# A nanobody against a helical face of a DUF732 domain

An exposed valine on one helix of the target lay at the centre of the site, with a side chain from each of the nanobody's three CDRs packed against it. The target was a DUF732 domain-containing protein from Actinosynnema.

Target sequence: MALVGGCAQEAPPSPSPRAVGVVASTTTTPRPSGLPPAPDDATTRAYITALDVIDPRITGGKTDKAVLKGRELCVDVPVMGNDQVRLTALVRERFSPPNDPEALDSRTAASVLSVVREHLCPDY

Starting nanobody: QVQLVESGGGLVRTGGSLRLSCAASGSTSSILGWKWYRQAPGLQREWIATINNNGRAWYASSVEGRFTGSRENEETVYLYLNNLEPEDTAVYYCEVVLRSGKTLYWGQGTQVTVSS

Folding the sequences together gives this model.
Amino acid sequence: MALVGGCAQEAPPSPSPRAVGVVASTTTTPRPSGLPPAPDDATTRAYITALDVIDPRITGGKTDKAVLKGRELCVDVPVMGNDQVRLTALVRERFSPPNDPEALDSRTAASVLSVVREHLCPDY
Amino acid sequence: QVQLVESGGGLVRTGGSLRLSCAASGSTSSILGWKWYRQAPGLQREWIATINNNGRAWYASSVEGRFTGSRENEETVYLYLNNLEPEDTAVYYCEVVLRSGKTLYWGQGTQVTVSS
Repeated sequence: MALVGGCAQEAPPSPSPRAVGVVASTTTTPRPSGLPPAPDDATTRAYITALDVIDPRITGGKTDKAVLKGRELCVDVPVMGNDQVRLTALVRERFSPPNDPEALDSRTAASVLSVVREHLCPDY
Repeated sequence: QVQLVESGGGLVRTGGSLRLSCAASGSTSSILGWKWYRQAPGLQREWIATINNNGRAWYASSVEGRFTGSRENEETVYLYLNNLEPEDTAVYYCEVVLRSGKTLYWGQGTQVTVSS
């Protein structure tokens, strides 16, 4: 017997509510913050597809950069207290094409924000 | 569920014009935009235009200036093909992009044939 195996193998079969006591985190589970993890391939494709139909110049064909920009925007969501006006302004600043910094009006920027949140940080 | 019908193709002479339409039905409120593609015999499918749900449109360089996409309403978009050349001969397809990023590709397309 691998005594050093630590916890006996009883623990897994009983999804005990008391083990759910570790779920103390469920009573005080903090909202996610910081840089969200890189999405899987399917999520990445959906995210890029949605941005490209809004305005293909947003991604410029550079998938990794567009994903990173969205993940960085997620960092600001809780920092700005979910202030839609401020977040939309930040989207316009960061997601407008370089050669047309006013390309995104407020409605388009709100759509970009919604796409970022839905695909990259839905729980923030 | 969204369903699409493409129409408006036909035979025209070089320099002629056509209007293609893509009519969507069903739960159209989830549509984020429309894409037009074409496929010439023996070639890969080519993206040619995107029309977003705000009515803005973008075009491939091969058709820019000659083709114009427009949104008639929530359910119908048009693609106006002007100054057609024989190289524009293809089957034209409409594709819908949903808010989820999923795409729906329906119908058999509509044939455009441009004679010399």

All structures were predicted, and the binding outcomes were computed from them rather than measured. Numbering runs sequentially along each chain, not by an antibody scheme. Each variant was built on, and compared with, the best design so far, called the incumbent. Mutations always refer to the binder.

## The hydrophobic patch and the CDR3 edge

The first variant combined L32V and G33S in CDR1. L32 had packed against target A50, V53 and I54, while G33 grazed V53. The pair was predicted to be severely detrimental to binding, and no reliable pose emerged. Valine may have been too short to reach the patch, or serine may have crowded it.

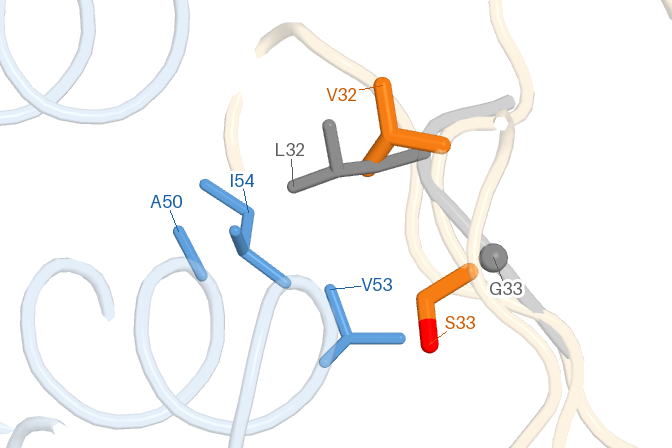
L32V and G33S overlaid on the earlier pose beside target A50, V53 and I54, with old side chains in gray, new ones in orange and target residues in blue. Only one of the repeated predictions is pictured each time, with dashes for its possible hydrogen bonds; the discussion ignores those that don't recur across predictions.

L32P altered the same leucine, alongside T103G at a CDR3 residue that brushed target T49. With these swapped in, the nanobody ended up a far weaker predicted binder and could not be placed with confidence. Proline has little reach and restricts the backbone, either of which could have disrupted CDR1 packing.

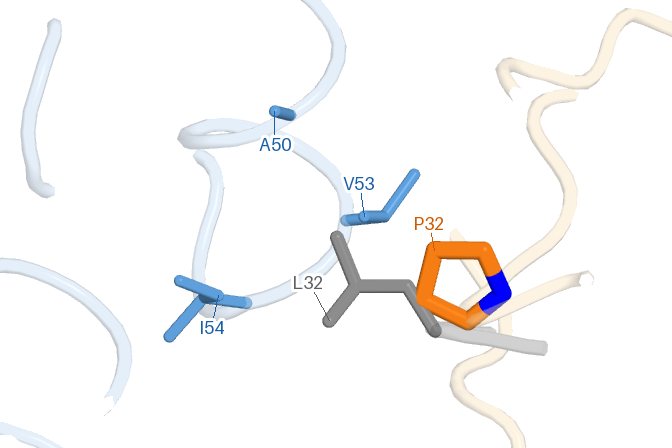
L32P beside target A50, V53 and I54.

S100I and G101S changed the CDR3 tip, where S100 had lightly touched target A46, E118 and H119, and G101 target A46 and T49. This variant was about level with the incumbent in predicted binding. I100 packed on target E118 and S101 grazed A46, but binder L32 lost its packing on target V53. The gain and loss may have cancelled.

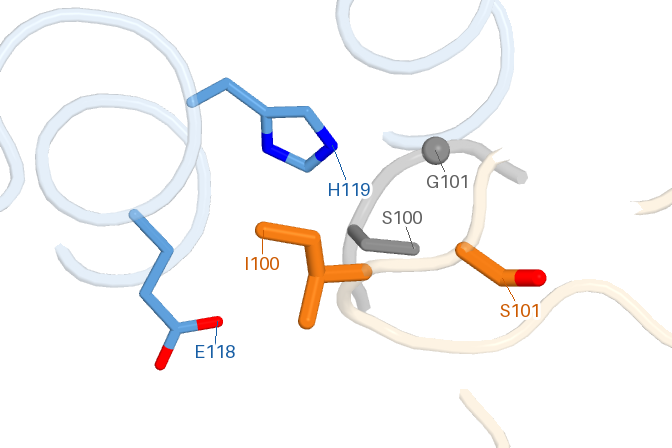
G101S and S100I near target E118 and H119, with the old binder overlaid on the new pose.

T50Y and V97I enlarged two residues that both rested on target V53. In the prediction they were strongly detrimental, leaving no dependable pose. A tyrosine ring in place of the compact threonine plausibly left too little room for the target's valine, although the mutations were not separated.

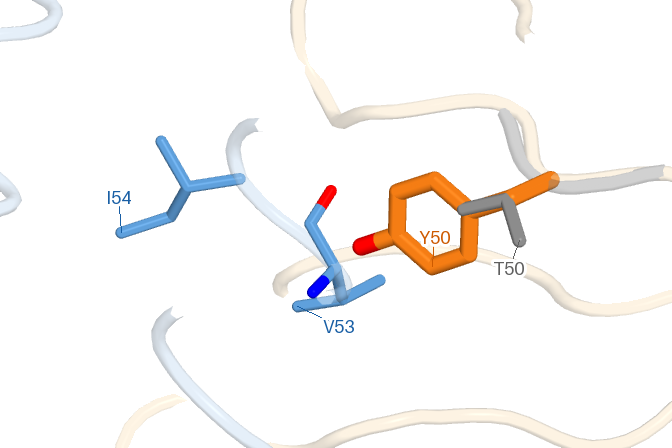
T50Y near target V53 and I54, overlaid on the earlier pose.

L98D and K102R replaced two CDR3 residues that had no steady target contact. The nanobody ended up a stronger predicted binder, and this variant became the incumbent. R102 hydrogen-bonded to target T43 and packed on A46, while D98 only skimmed A50. Binder R99 also gained a salt bridge with target E118, and binder S100 a backbone hydrogen bond to target H119. The gains at unmutated residues suggested that the whole loop had settled more closely against the target.

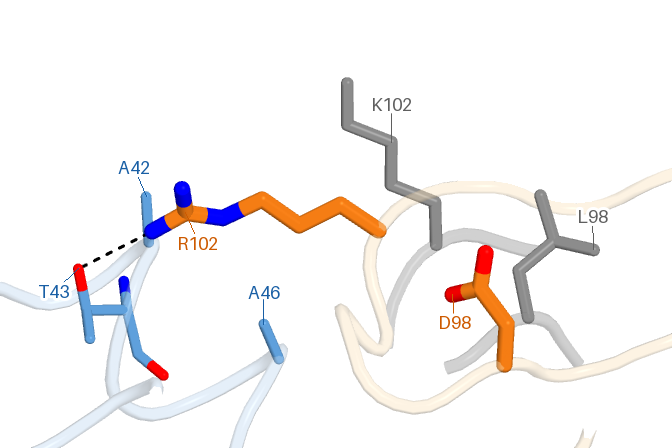
K102R and L98D with target A42, T43 and A46.

T50L and V97M again changed the two residues resting on target V53. This variant was modelled as a much weaker binder than the incumbent, with no trustworthy pose. Both replacements were hydrophobic, so shape seemed a likelier problem than polarity, perhaps again through added bulk at binder position 50.

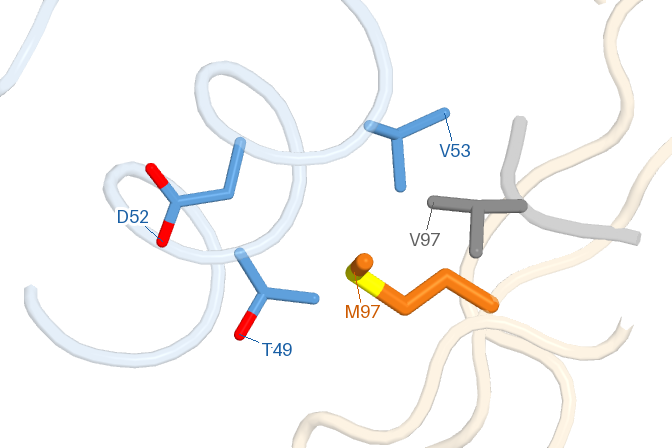
V97M near target T49, D52 and V53.

R99K replaced an arginine that hydrogen-bonded to target S114 and both packed and formed a salt bridge with E118. For predicted binding, the mutation was neutral, and it was not kept. K99 made only glancing contact with target A50, S114, V115 and H119, and binder R102 lost its hold on target T43 and A46. The contacts did not explain why these losses cost so little.

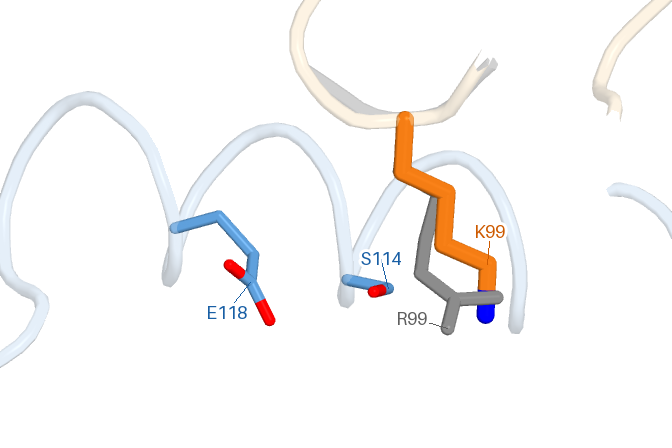
R99K beside target S114 and E118.

## CDR2 and the residues around the target valine

N53T and W58Y were made together in CDR2. N53 had brushed target R107 and S111, and W58 had lain across target I54, D55 and P56. The swaps left a far weaker predicted binder without a credible pose. Tyrosine offers a smaller surface than tryptophan and may have covered this stretch poorly.

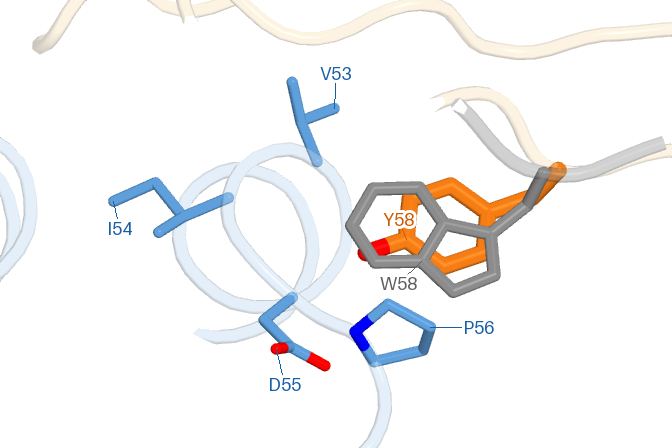
W58Y near target V53, I54, D55 and P56.

N53T was next paired with W58H at the same two sites. This variant was also far weaker than the incumbent in predicted binding, and its placement was unresolved. Histidine is smaller and more polar than tryptophan, but because both variants carried N53T, neither result could be assigned to the ring alone.

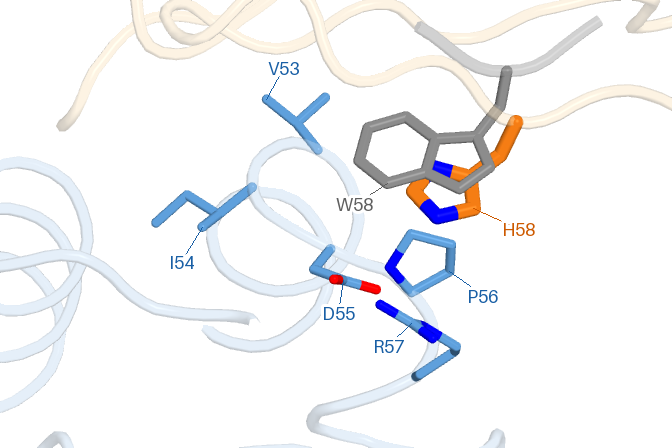
W58H near target V53, I54, D55, P56 and R57.

L32P and V97T changed the leucine covering target A50, V53 and I54 and the valine on target V53. The combination was computed to be highly detrimental, and no reliable complex formed in the model. Threonine kept valine's shape but added a hydroxyl, so both mutations probably eroded the nonpolar contact.

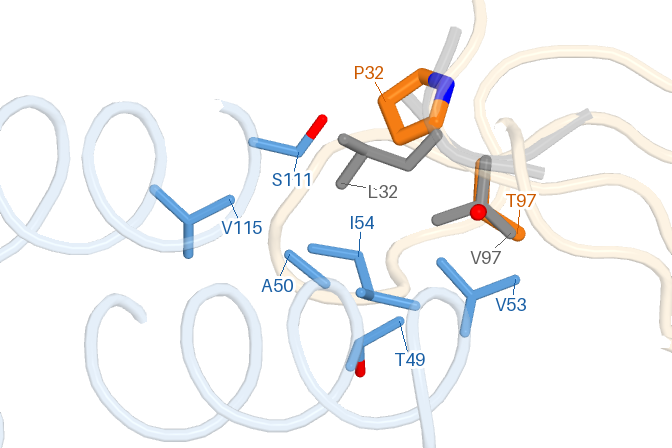
L32P and V97T overlaid on the earlier pose, with target T49, A50, V53, I54, S111 and V115.

V97Y changed that valine again, together with S100T at the residue whose backbone bonded to target H119. The nanobody ended up a weaker predicted binder. Y97 packed on target T49 and V53, and T100 kept the backbone bond, but binder R102 no longer packed on target A46. A large ring could thus be accommodated, possibly at the price of displacing part of CDR3.

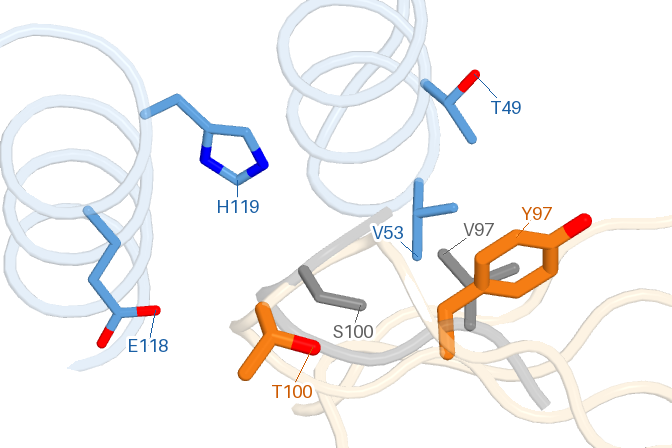
V97Y and S100T with target T49, V53, E118 and H119.

## The neighbouring helix and the central patch

N54F replaced a CDR2 asparagine that hydrogen-bonded to target D105, and T103G a residue by then without steady contact. This variant was a stronger predicted binder than the incumbent and took its place. F54 packed on target R107, T108 and S111, and binder R71 no longer sat near the like-charged target R107. G103 made no steady contact. An aromatic ring can lie along the nonpolar parts of arginine and threonine, which made F54 the likelier contributor, though it was not tested alone.

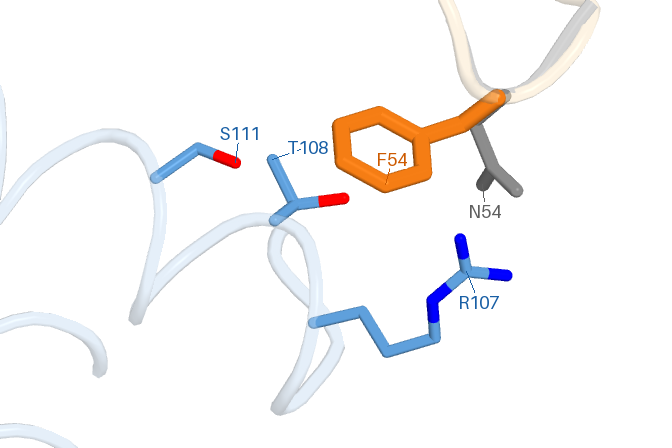
N54F against target R107, T108 and S111, with the old binder overlaid on the new pose.

L32M changed the leucine on target A50, V53 and I54, and Y105L a tyrosine with no lasting target contact. For binding, the pair was predicted to be very detrimental. M32 packed on target I54 and V115, giving up A50 and V53, while L105 stayed out of contact. Methionine apparently reached past the centre of the patch, although Y105L might also have unsettled CDR3.

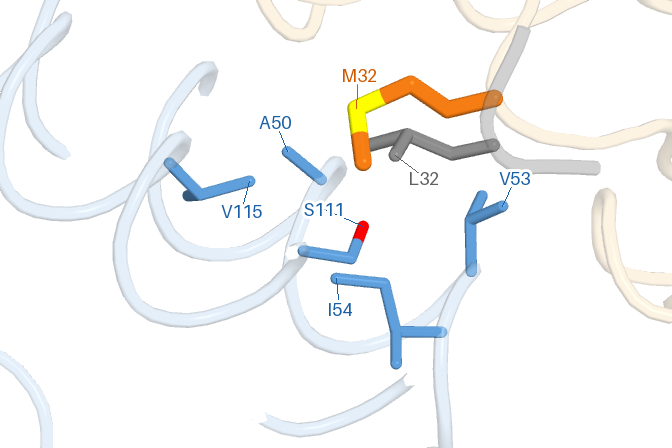
L32M among target A50, V53, I54, S111 and V115.

V97D was a single mutation of the valine packed on target V53. It produced a much weaker predicted binder with no convincing pose. Burying a carboxylate against a nonpolar side chain strips away its water without supplying a partner, the likely cause here.

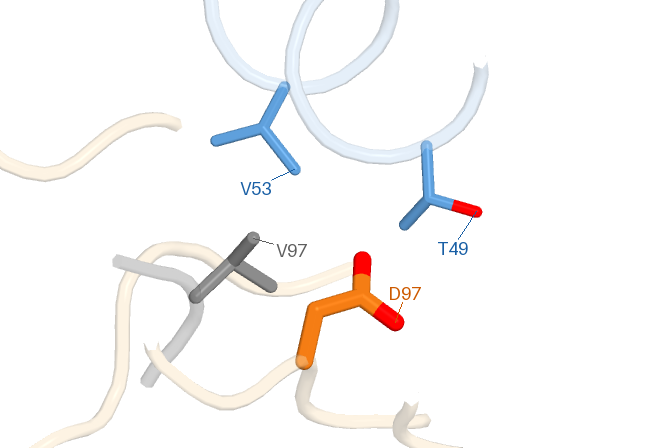
V97D near target T49 and V53.

F54N removed the ring on target R107, T108 and S111, while R102E reversed the charge of the residue contacting target T43 and A46. This variant was weaker than the incumbent in predicted binding. N54 regained its hydrogen bond to target D105, and E102 merely grazed A46. The restored bond apparently did not make up for contacts lost at both edges of the site.

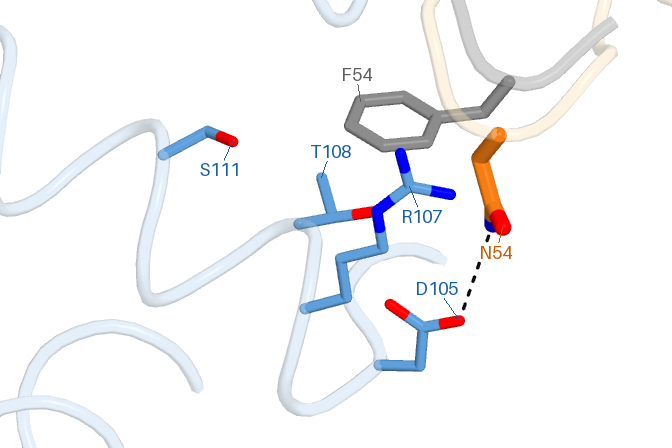
F54N with target D105, R107, T108 and S111.

## The helix bearing target E118 and the CDR2 flank

R99L removed the arginine that packed on target E118 and formed a salt bridge with it. The mutation was predicted to be beneficial and was carried forward. L99 packed on target S114, V115 and E118, and its backbone hydrogen-bonded to H119, replacing the bond from binder S100. An exposed salt bridge often contributes little, and close nonpolar packing seemed to suit this helix better than either arginine or lysine.

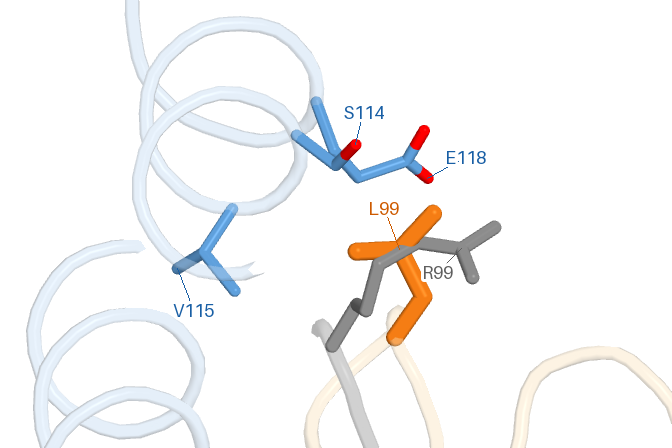
R99L against target S114, V115 and E118.

L99W enlarged that leucine, and L104Y changed a residue with no steady contact. With both swapped in, the nanobody became a far weaker predicted binder. W99 packed on target S111 and S114, losing V115, E118 and H119, while Y104 made no steady contact. Binder S100 recovered its bond to target H119, and binder N52 shifted its packing from target I54 to V53, whose backbone it now bonded. Tryptophan may have been too bulky for leucine's place, shifting the interface.

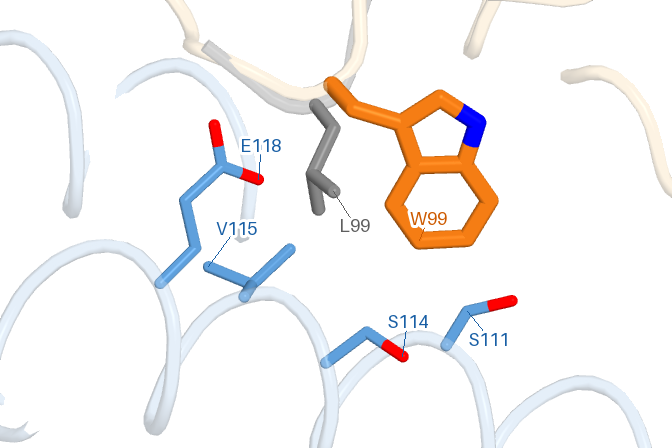
L99W near target S111, S114, V115 and E118.

W58I alone replaced the tryptophan spanning target I54, D55 and P56. This variant was a weaker predicted binder than the incumbent. I58 reached only target P56, and although binder R56 gained packing on target D55, binder L32 and T50 both lost theirs on target V53. The broad ring therefore seemed to help seat its neighbours. This milder loss also hinted that N53T had contributed to the earlier results at this position.

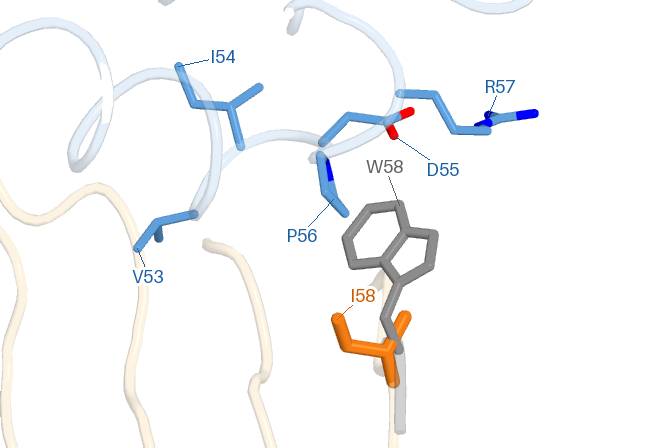
W58I with target V53, I54, D55, P56 and R57.

## The resulting interface

The best design carried N54F, L98D, R99L, K102R and T103G. Its predicted binding was far better than that of the starting nanobody, and its interface was modelled with confidence.

Final nanobody: QVQLVESGGGLVRTGGSLRLSCAASGSTSSILGWKWYRQAPGLQREWIATINNFGRAWYASSVEGRFTGSRENEETVYLYLNNLEPEDTAVYYCEVVDLSGRGLYWGQGTQVTVSS

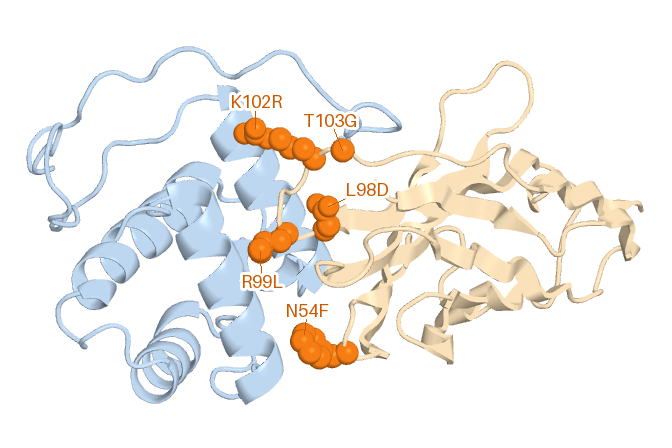
The final complex, with the target in pale blue, the binder in pale orange and side chains that differ from the start as orange spheres.

The predictions favored a closely fitted, largely nonpolar cover for target A50, V53 and I54. On the binder, that meant leucine at 32, a compact threonine at 50, valine at 97 and a broad tryptophan at 58 across target I54 to P56, with N52 bonding to the target's I54 backbone. Every variant that changed position 32, 50, 58 or 97 fared worse, although only V97D and W58I were tested singly.

The predicted gains came at the edges. They favored a medium-sized hydrophobic residue at binder position 99 against target S114, V115 and E118. From paired mutations, they also pointed to an aromatic ring at binder 54 on target R107, T108 and S111, and an arginine at binder 102 reaching target T43 and A46. They argued against charge beside target V53 and a smaller side chain at binder 58 and, less directly, against proline at 32 and extra bulk at 50 or 99.